Biochemist: The target is a carboxypeptidase regulatory-like domain-containing protein from Pirellulaceae, possibly just one domain of it.

Target sequence: MRIKALLGLTILTLLIGCGSGETKGLVTGQVQLDGTPVEMGQIFFEPLDGDSPVGVGVIDHGSFRIDCIPGSYKVVITGTRKIPGAPPISNIPGEEIEARESIIPKKYNRETTLQQEVVAGKQTIDFSLKK

Starting minibinder, 75 residues: DFDEAFDEEVEIFENFIGKDDDAFFPFEKLLKAFKHELKKDDDENDERMKQIFKIIKQLRQYLKQFKRERRQRQQ

Modelled complex:
Amino acid sequence: MRIKALLGLTILTLLIGCGSGETKGLVTGQVQLDGTPVEMGQIFFEPLDGDSPVGVGVIDHGSFRIDCIPGSYKVVITGTRKIPGAPPISNIPGEEIEARESIIPKKYNRETTLQQEVVAGKQTIDFSLKK
Amino acid sequence: DFDEAFDEEVEIFENFIGKDDDAFFPFEKLLKAFKHELKKDDDENDERMKQIFKIIKQLRQYLKQFKRERRQRQQ
């Protein structure tokens, strides 16, 4: 890929970094709001230490996947749903856009207090959110 | 330089859509993750890049709706 060519200087460095010395957390799971899967959204594992990369995942029909470094994280969740009964947004010729609304309460978003420990290896972590 | 140009694009985007929309709140976090992955060239990070591109796609679709709704309210 041409994007990887822009960063081509770093391949050797990553290989030298003792690939067996750093074991990733492979997190999968479900996100629900009041028992309903979050159809479309994003989930972020923000490291509490501040030095590790942010873990990122897309939420698709409730399911998500995040590969991140083991550690302690603050969890930020966003999501939208189709507005029931709303007509598609069709003001732009040749394009139909499904009307959606943001549904995740601020207590799991801007004001999140969700924390999650991630260990090495595969693990299933589910988030059952309320309101 | 790349970091400065990237930060300018983020600022323009945030000013356009406003920082108060909860669906766009994590956009800065996404861009930091993307910038970090662009500095790596490692096959082990392919899954993170896939997630980043999927999130960018979701956010762009929602941004299109937000821009259209905002124009309708102003006109």
């Amino acid at each position: 890929m041409r994007i990887k060519a822009l960063l081509g200087l770093t391949i050797l460095t990553l290989l030298i970094g003792c690939g067996s010395g750093e074991t990733k957390g492979l997190v999968t799971g479900q996100v629900q709001l009041d028992g309903t899967p979050v159809e479309m959204g994003q989930i972020f594992f923000e490291p509490l230490d501040g030095d590790s990369p942010v873990g990122v995942g897309v939420i698709d029909h409730g399911s998500f996947r995040i590969d991140c470094i083991p550690g302690s994280y603050k969890v930020v969740i966003t999501g939208t749903r189709k507005i029931p009964g709303a007509p598609p947004i069709s003001n732009i010729p040749g394009e139909e856009i499904e009307a959606r609304e943001s549904i995740i309460p601020k207590k799991y978003n801007r004001e999140t207090t969700l924390q999650q420990e991630v260990v090495a290896g595969k693990q299933t972590i589910d988030f059952s959110l309320k309101k | 330089d790349f970091d400065e140009a990237f930060d300018e694009e983020v600022e323009i985007f945030e000013n356009f859509i406003g920082k108060d929309d909860d669906a766009f709140f994590p956009f800065e976090k996404l861009l930091k993750a993307f910038k970090h992955e662009l500095k790596k060239d490692d096959d082990e990070n392919d899954e993170r890049m896939k997630q980043i591109f999927k999130i960018i796609k979701q956010l762009r679709q929602y941004l299109k709706q937000f821009k259209r709704e905002r124009r309708q309210r102003q006109q």

Where is the site?

Structural biologist: On the target's strands around Gln42, Phe44, Val56 and Val58, and on nearby loops bearing Ile89, Ile97 and Arg110. The binder meets it mainly with helices 2 and 3. All the structures and binding effects here, however plausible, are computed rather than measured.

Biochemist: With that design as the baseline, what do binder replacements Glu47 to Arg and Gln65 to Glu do?

Structural biologist: The variant is expected to be a weaker binder, with no reliable pose. In helix 3, Glu47 forms a salt bridge with target Arg65, which an arginine would probably repel. Binder Gln65 hydrogen-bonds to the target's Arg100 backbone, and glutamate lacks its amide donor. Either could matter.

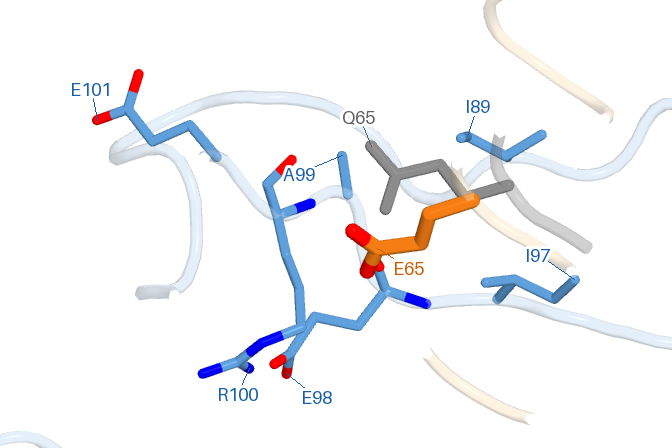
Gln65 to Glu overlaid on the baseline pose near target Ile89 and Arg100, with the old side chain gray, the new one orange and target residues blue. Here and below, any dashes link polar atoms that lie close in one sampled model; the text goes by what most predictions agree on, which may be fewer bonds.

Biochemist: What about Asp41 to Tyr with Asp42 to Tyr?

Structural biologist: That pair is predicted to be harmful, and the binder's placement becomes uncertain. Neither loop aspartate touches the target steadily, so contacts don't explain it.

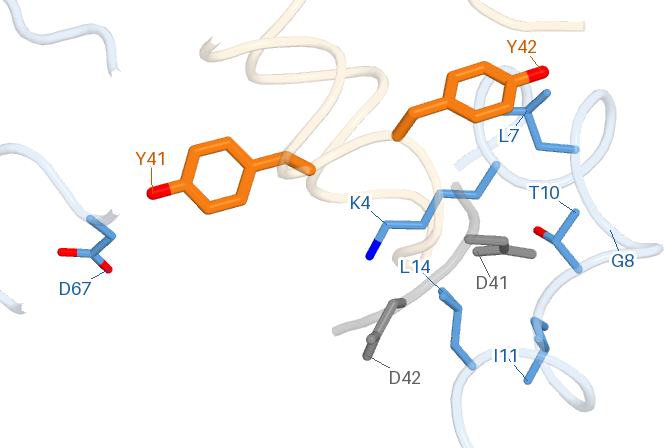
Asp41 to Tyr and Asp42 to Tyr overlaid on the baseline pose, with target Leu7, Ile11 and Asp67.

Biochemist: And Lys40 to Gln with Gln65 to Glu?

Structural biologist: It is computed to be unfavorable, again without a dependable pose. The binder's loop residue Lys40 has no steady partner, while Gln65 rests on target Ile89. Both variants with Glu65 fare poorly, suggesting that negative charge is unwelcome there, though it never appears alone.

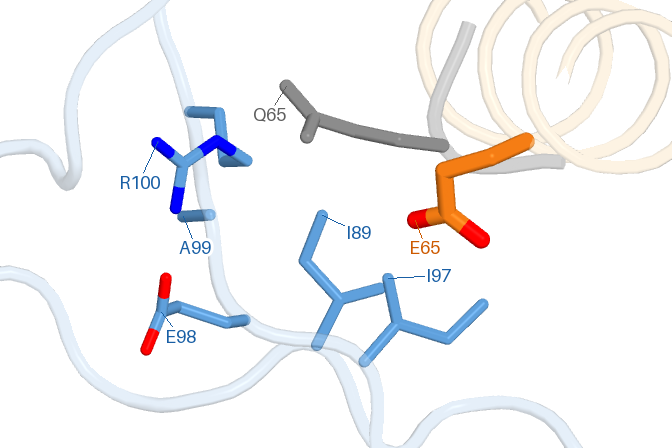
Gln65 to Glu overlaid on the baseline pose, with target Ile89, Glu98 and Arg100.

Biochemist: How does Asp20 to Glu with Gln58 to Pro fare?

Structural biologist: A weaker binder is expected, and no convincing pose emerges. Binder Asp20 reaches target Arg110 through its backbone, which glutamate could also do. Binder Gln58 lies against target Met40 and Val58 and hydrogen-bonds to target Gln42 and the Ile59 backbone. Proline would forfeit those bonds and could kink helix 3, making it the likelier cause.

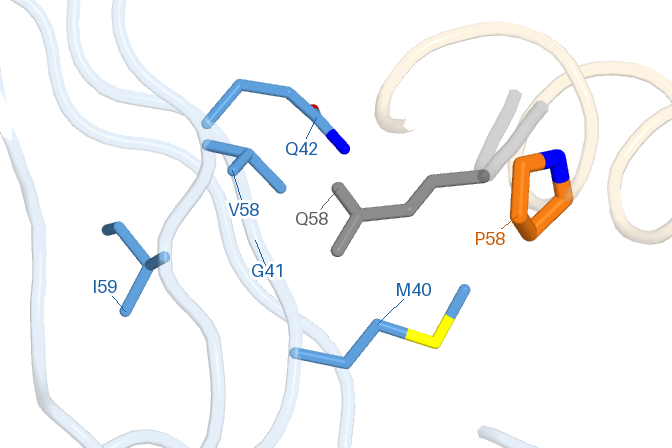
Gln58 to Pro overlaid on the baseline pose, with target Met40, Gln42 and Val58.

Biochemist: Lys54 to Leu and Glu69 to Trp?

Structural biologist: Together they are predicted to be harmful, leaving the pose unresolved. In helix 3, Lys54 leans on target Val58 and Glu69 only grazes target Ile89. Greasier side chains might seem suited to both, so the contacts offer no clear reason.

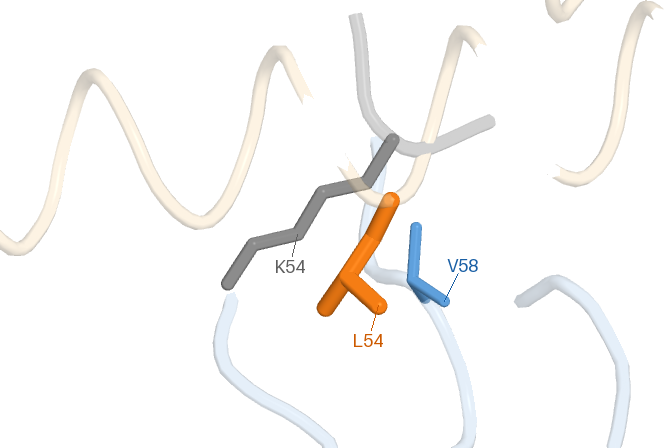
Lys54 to Leu beside target Val58.

Biochemist: Suppose Asp41 to Tyr comes with Arg48 to Gln.

Structural biologist: The combination is computed to be unfavorable, with no trustworthy placement. Binder Arg48, in helix 3, hydrogen-bonds to the target backbone at Val54 and Asp67, a span glutamine may be too short for. But Tyr41 also appears in an earlier weaker variant and could contribute.

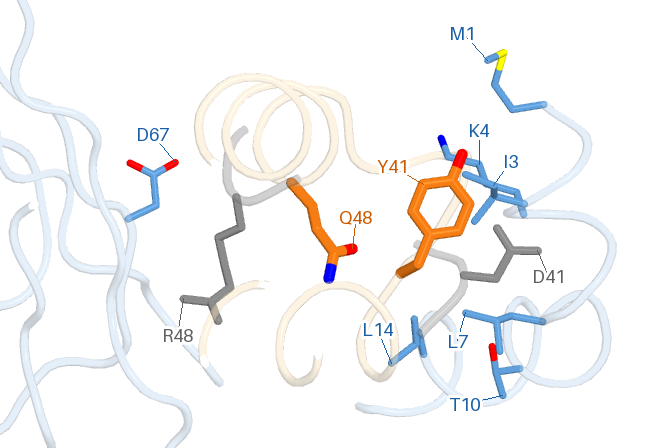
Arg48 to Gln and Asp41 to Tyr overlaid on the baseline pose, with target Leu7, Leu14 and Asp67.

Biochemist: What of Gln51 to Trp, Leu59 to Gln and Arg68 to Met?

Structural biologist: This variant is expected to be a weaker binder, and its pose is uncertain. Binder Gln51 sits against target Val56 and Gly57, where tryptophan may be too bulky. Leu59 hardly reaches target Gln42, but a polar replacement could loosen the binder's own packing. Methionine cannot keep Arg68's salt bridge to target Glu95, although that loss need not be the cause.

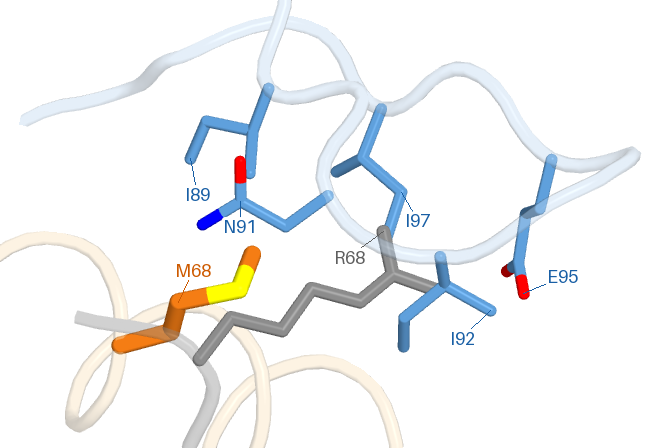
Arg68 to Met overlaid on the baseline pose, with target Ile89, Glu95 and Ile97.

Biochemist: And Lys39 to Arg with Lys64 to Met?

Structural biologist: They are predicted to be harmful, with no well-defined pose, so the starting design remains the baseline. Lys39, in helix 2, has no steady partner. Lys64, in helix 3, lies on target Ile97, which methionine could plausibly do too. The contacts leave this unexplained.

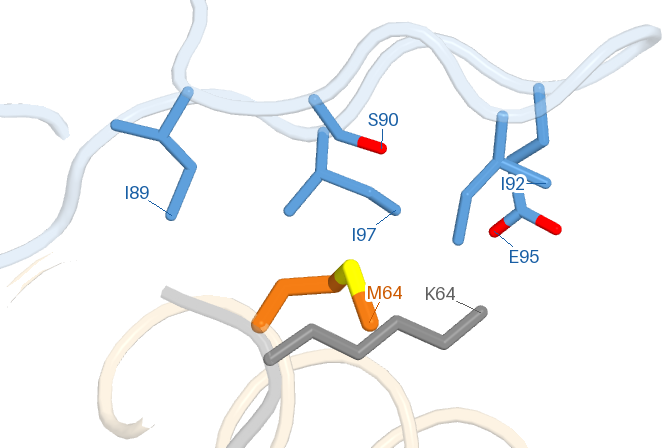
Lys64 to Met near target Ile92, Glu95 and Ile97.

Biochemist: What happens with His36 to Gln, Glu47 to His and Arg68 to Asn?

Structural biologist: The trio is computed to be favorable and becomes the baseline. In helix 2, Gln36 keeps histidine's contact with target Pro53 and adds a hydrogen bond to the target's Val54 backbone. His47 exchanges the salt bridge for a hydrogen bond to the target's Arg65 backbone, and may sit more comfortably than glutamate beside target Asp67. Asn68 keeps only target Ile89, losing Glu95 and Ile97. Evidently neither salt bridge is indispensable, but no single replacement can take the credit.

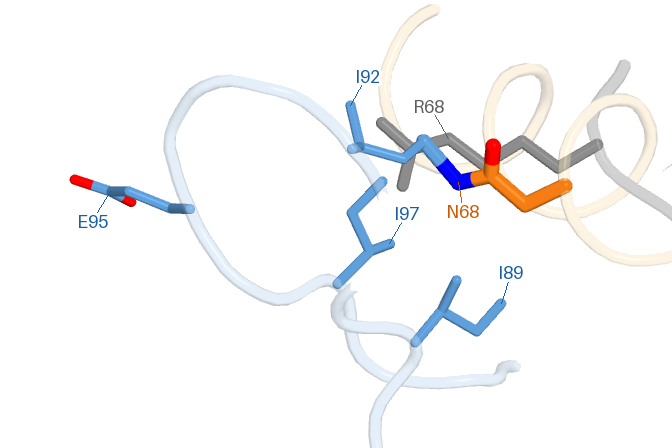
Arg68 to Asn with target Ile89, Glu95 and Ile97.

Biochemist: From there, Gln51 to Leu and Lys67 to Ile?

Structural biologist: The result is expected to be a much stronger binder, and both are carried forward. Leu51 gives up glutamine's hydrogen bond to the target's Val58 backbone but lies against Val56 and Val58, a hydrophobic patch that probably suits a medium-sized nonpolar side chain. Ile67 just brushes target Asn91, where lysine had no steady contact.

The pose also shifts. In helix 2, Phe25 gains target Thr78, Leu30 moves from target Phe44 to Gln42, and Ala33 meets target Val56, while Asp22 loses its salt bridge to target Arg110. The gain may reflect this whole reseating.

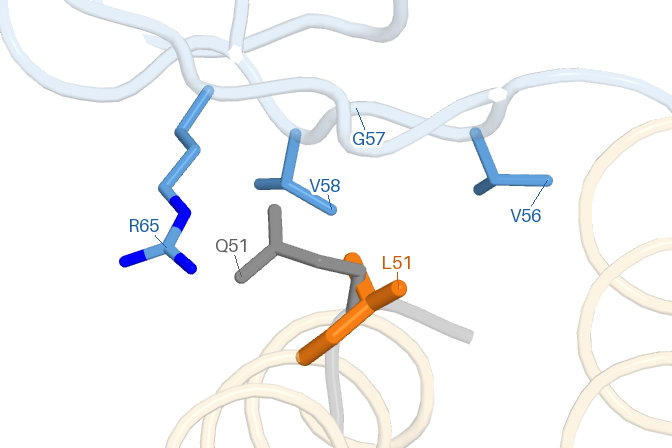
Gln51 to Leu with target Val56, Gly57 and Val58.

Biochemist: How about Gln61 to Ile with Gln65 to Met?

Structural biologist: They are predicted to be harmless but no help, so the baseline stays. In helix 3, Ile61 keeps target Met40 but loses glutamine's contacts with Ile97, Arg100 and the Glu98 backbone. Met65 only skims target Ile89 and Arg100. The hydrogen bonds of these glutamines therefore look dispensable, so any trouble with Glu65 more likely comes from its charge.

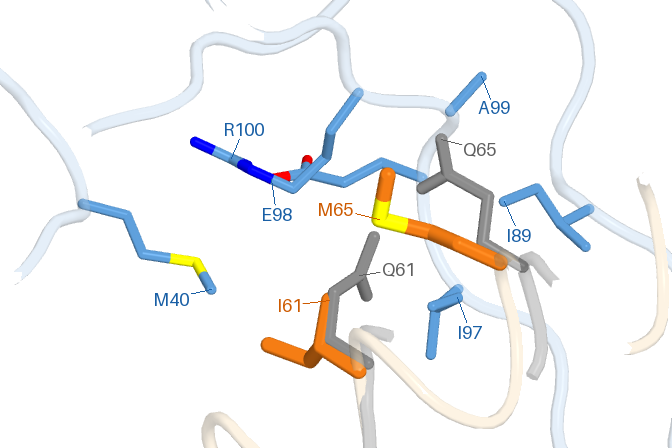
Gln61 to Ile and Gln65 to Met with target Met40, Ile89 and Arg100.

Biochemist: Glu44 to Asp and Lys64 to Gln?

Structural biologist: This pair is predicted to be helpful and joins the baseline. In the binder's loop, Glu44 has no steady partner, whereas Asp44 forms a salt bridge with target Arg65, despite the like charge of target Asp67 nearby. Gln64 stays on target Ile97 and trades lysine's hydrogen bond to the Glu95 backbone for bonds to target Asn91, through both side chain and backbone. Binder Ile67 now settles against Asn91 too. Either new polar link could account for the gain.

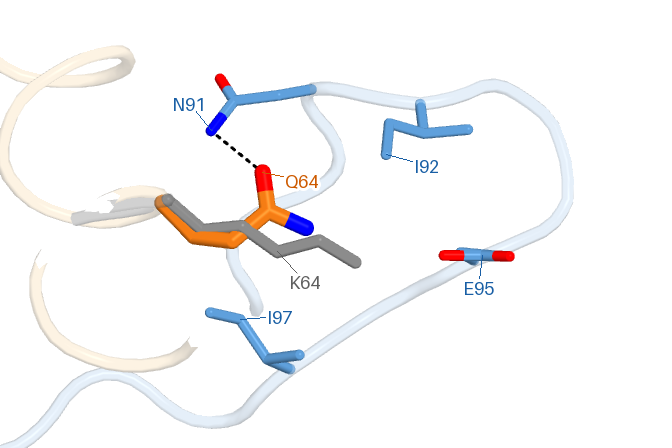
Lys64 to Gln with target Asn91, Glu95 and Ile97.

Biochemist: What do Lys19 to Asp and Ala23 to Phe bring?

Structural biologist: The variant is computed to be neutral, and neither is kept. Neither original residue has a steady partner in the baseline. Asp19, in a loop, barely reaches target Arg110, while Phe23, in helix 2, spreads over target Thr80, Arg100 and Glu101. Losses elsewhere may offset that, as binder Phe25 leaves target Val76 and Leu51 leaves target Val56.

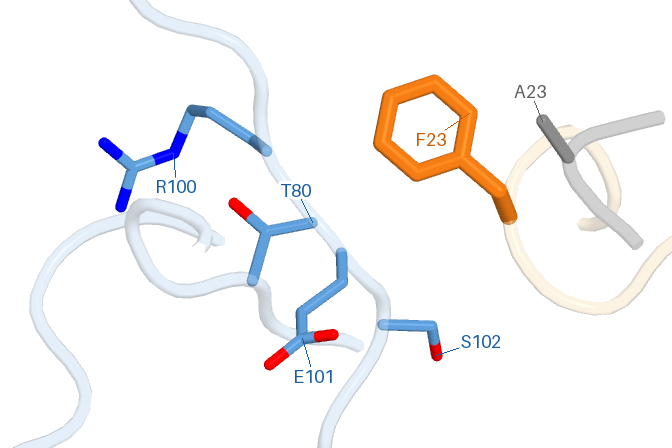
Ala23 to Phe with target Thr80, Arg100 and Glu101.

Biochemist: And Leu30 to Met with Gln58 to His?

Structural biologist: Little change in binding is predicted, so the baseline holds. Binder Met30 adds target Phe44 to leucine's contact with Gln42. His58 keeps target Met40, adds packing against Gly41, Gln42 and Val58, and hydrogen-bonds to Gln42 instead of the Gly41 backbone. Extra contacts alone don't guarantee an improvement.

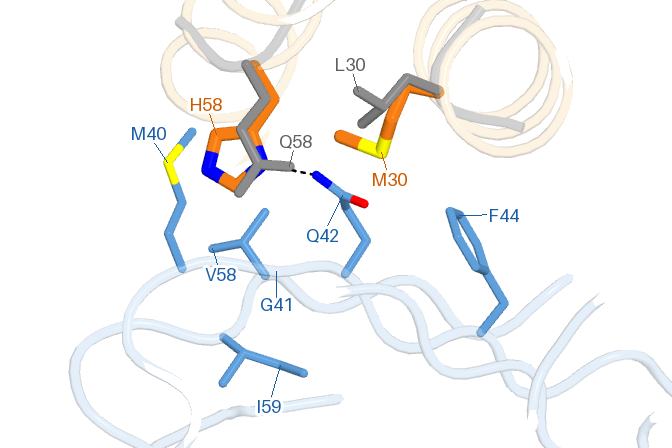
Gln58 to His and Leu30 to Met with target Met40, Gln42 and Phe44.

Biochemist: What about Phe13 to Leu with Ala23 to Phe?

Structural biologist: A stronger binder is expected, and this becomes the baseline. Phe23 again covers target Thr80, Arg100 and Glu101, whose side-chain carbons offer a ring a surface that alanine cannot reach. Binder Asp22 also regains its salt bridge to target Arg110. Position 13, in helix 1, has no steady target contact before or after. Since Phe23 brings no gain alongside Asp19, its partner seems to matter: Leu13 may adjust the binder's fold, or Asp19 may cancel a benefit.

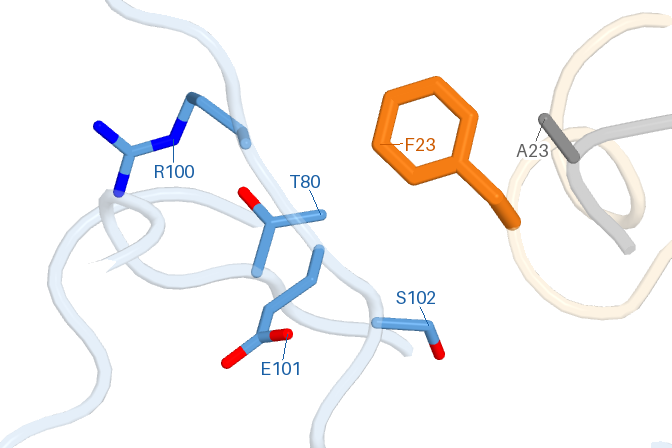
Ala23 to Phe with target Thr80, Arg100, Glu101 and Ser102.

Biochemist: And Gln58 to His with Arg60 to Tyr?

Structural biologist: These are predicted to be harmless, without benefit, and are not kept. His58 preserves the hydrogen bond to target Gln42 and the packing on Met40 and Val58, but loses the bond to the Gly41 backbone. Also in helix 3, Tyr60 replaces arginine's salt bridge to target Glu95 with a hydrogen bond and packing. Both look like even trades.

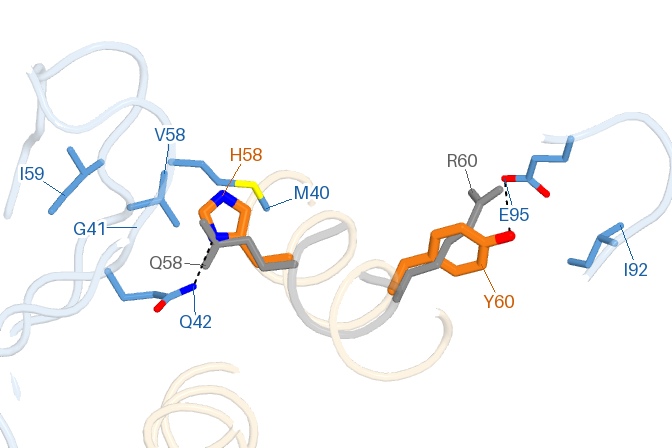
Gln58 to His and Arg60 to Tyr with target Met40, Gln42 and Glu95.

Biochemist: Which design is best overall?

Structural biologist: The baseline carrying Leu13, Phe23, Gln36, Asp44, His47, Leu51, Gln64, Ile67 and Asn68. It is expected to be a much stronger binder than the start, and its modelled interface is confident.

Final sequence: DFDEAFDEEVEILENFIGKDDDFFFPFEKLLKAFKQELKKDDDDNDHRMKLIFKIIKQLRQYLQQFINERRQRQQ

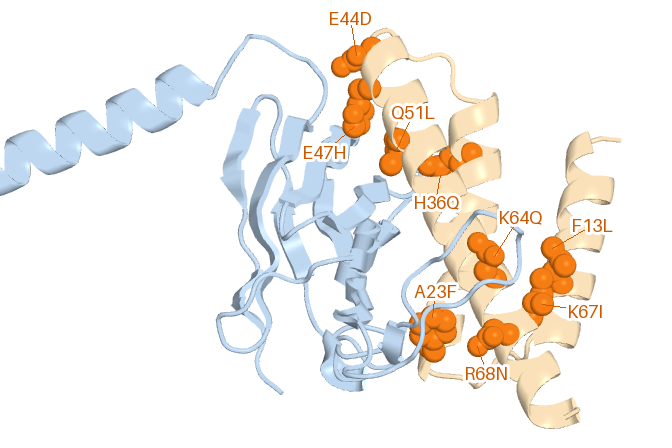
The whole final complex, with the target pale blue, the binder pale orange and side chains that differ from the start as orange spheres.

Biochemist: So what does this target want from a binder?

Structural biologist: The predictions favor nonpolar packing flanked by polar links, though every replacement is judged in combination. On helix 3, that means leucine at 51 against target Val56, glutamine or histidine at 58 by target Met40 and Gln42, and Gln64 with Ile67 at target Asn91. On helix 2, Phe25 and Pro26 cover target Thr78, and a ring at 23 can fill the surface by target Arg100. Around these, binder Asp22 pairs with target Arg110, Gln36 bonds to the target's Val54 backbone, and Asp44 and His47 meet target Arg65.

The predictions disfavor variants with proline at binder position 58, tryptophan at 51, arginine at 47, glutamate at 65 or tyrosine at 41. They also caution against adding hydrophobic residues indiscriminately, since those at 54, 64 and 69 appear only in variants expected to bind more weakly.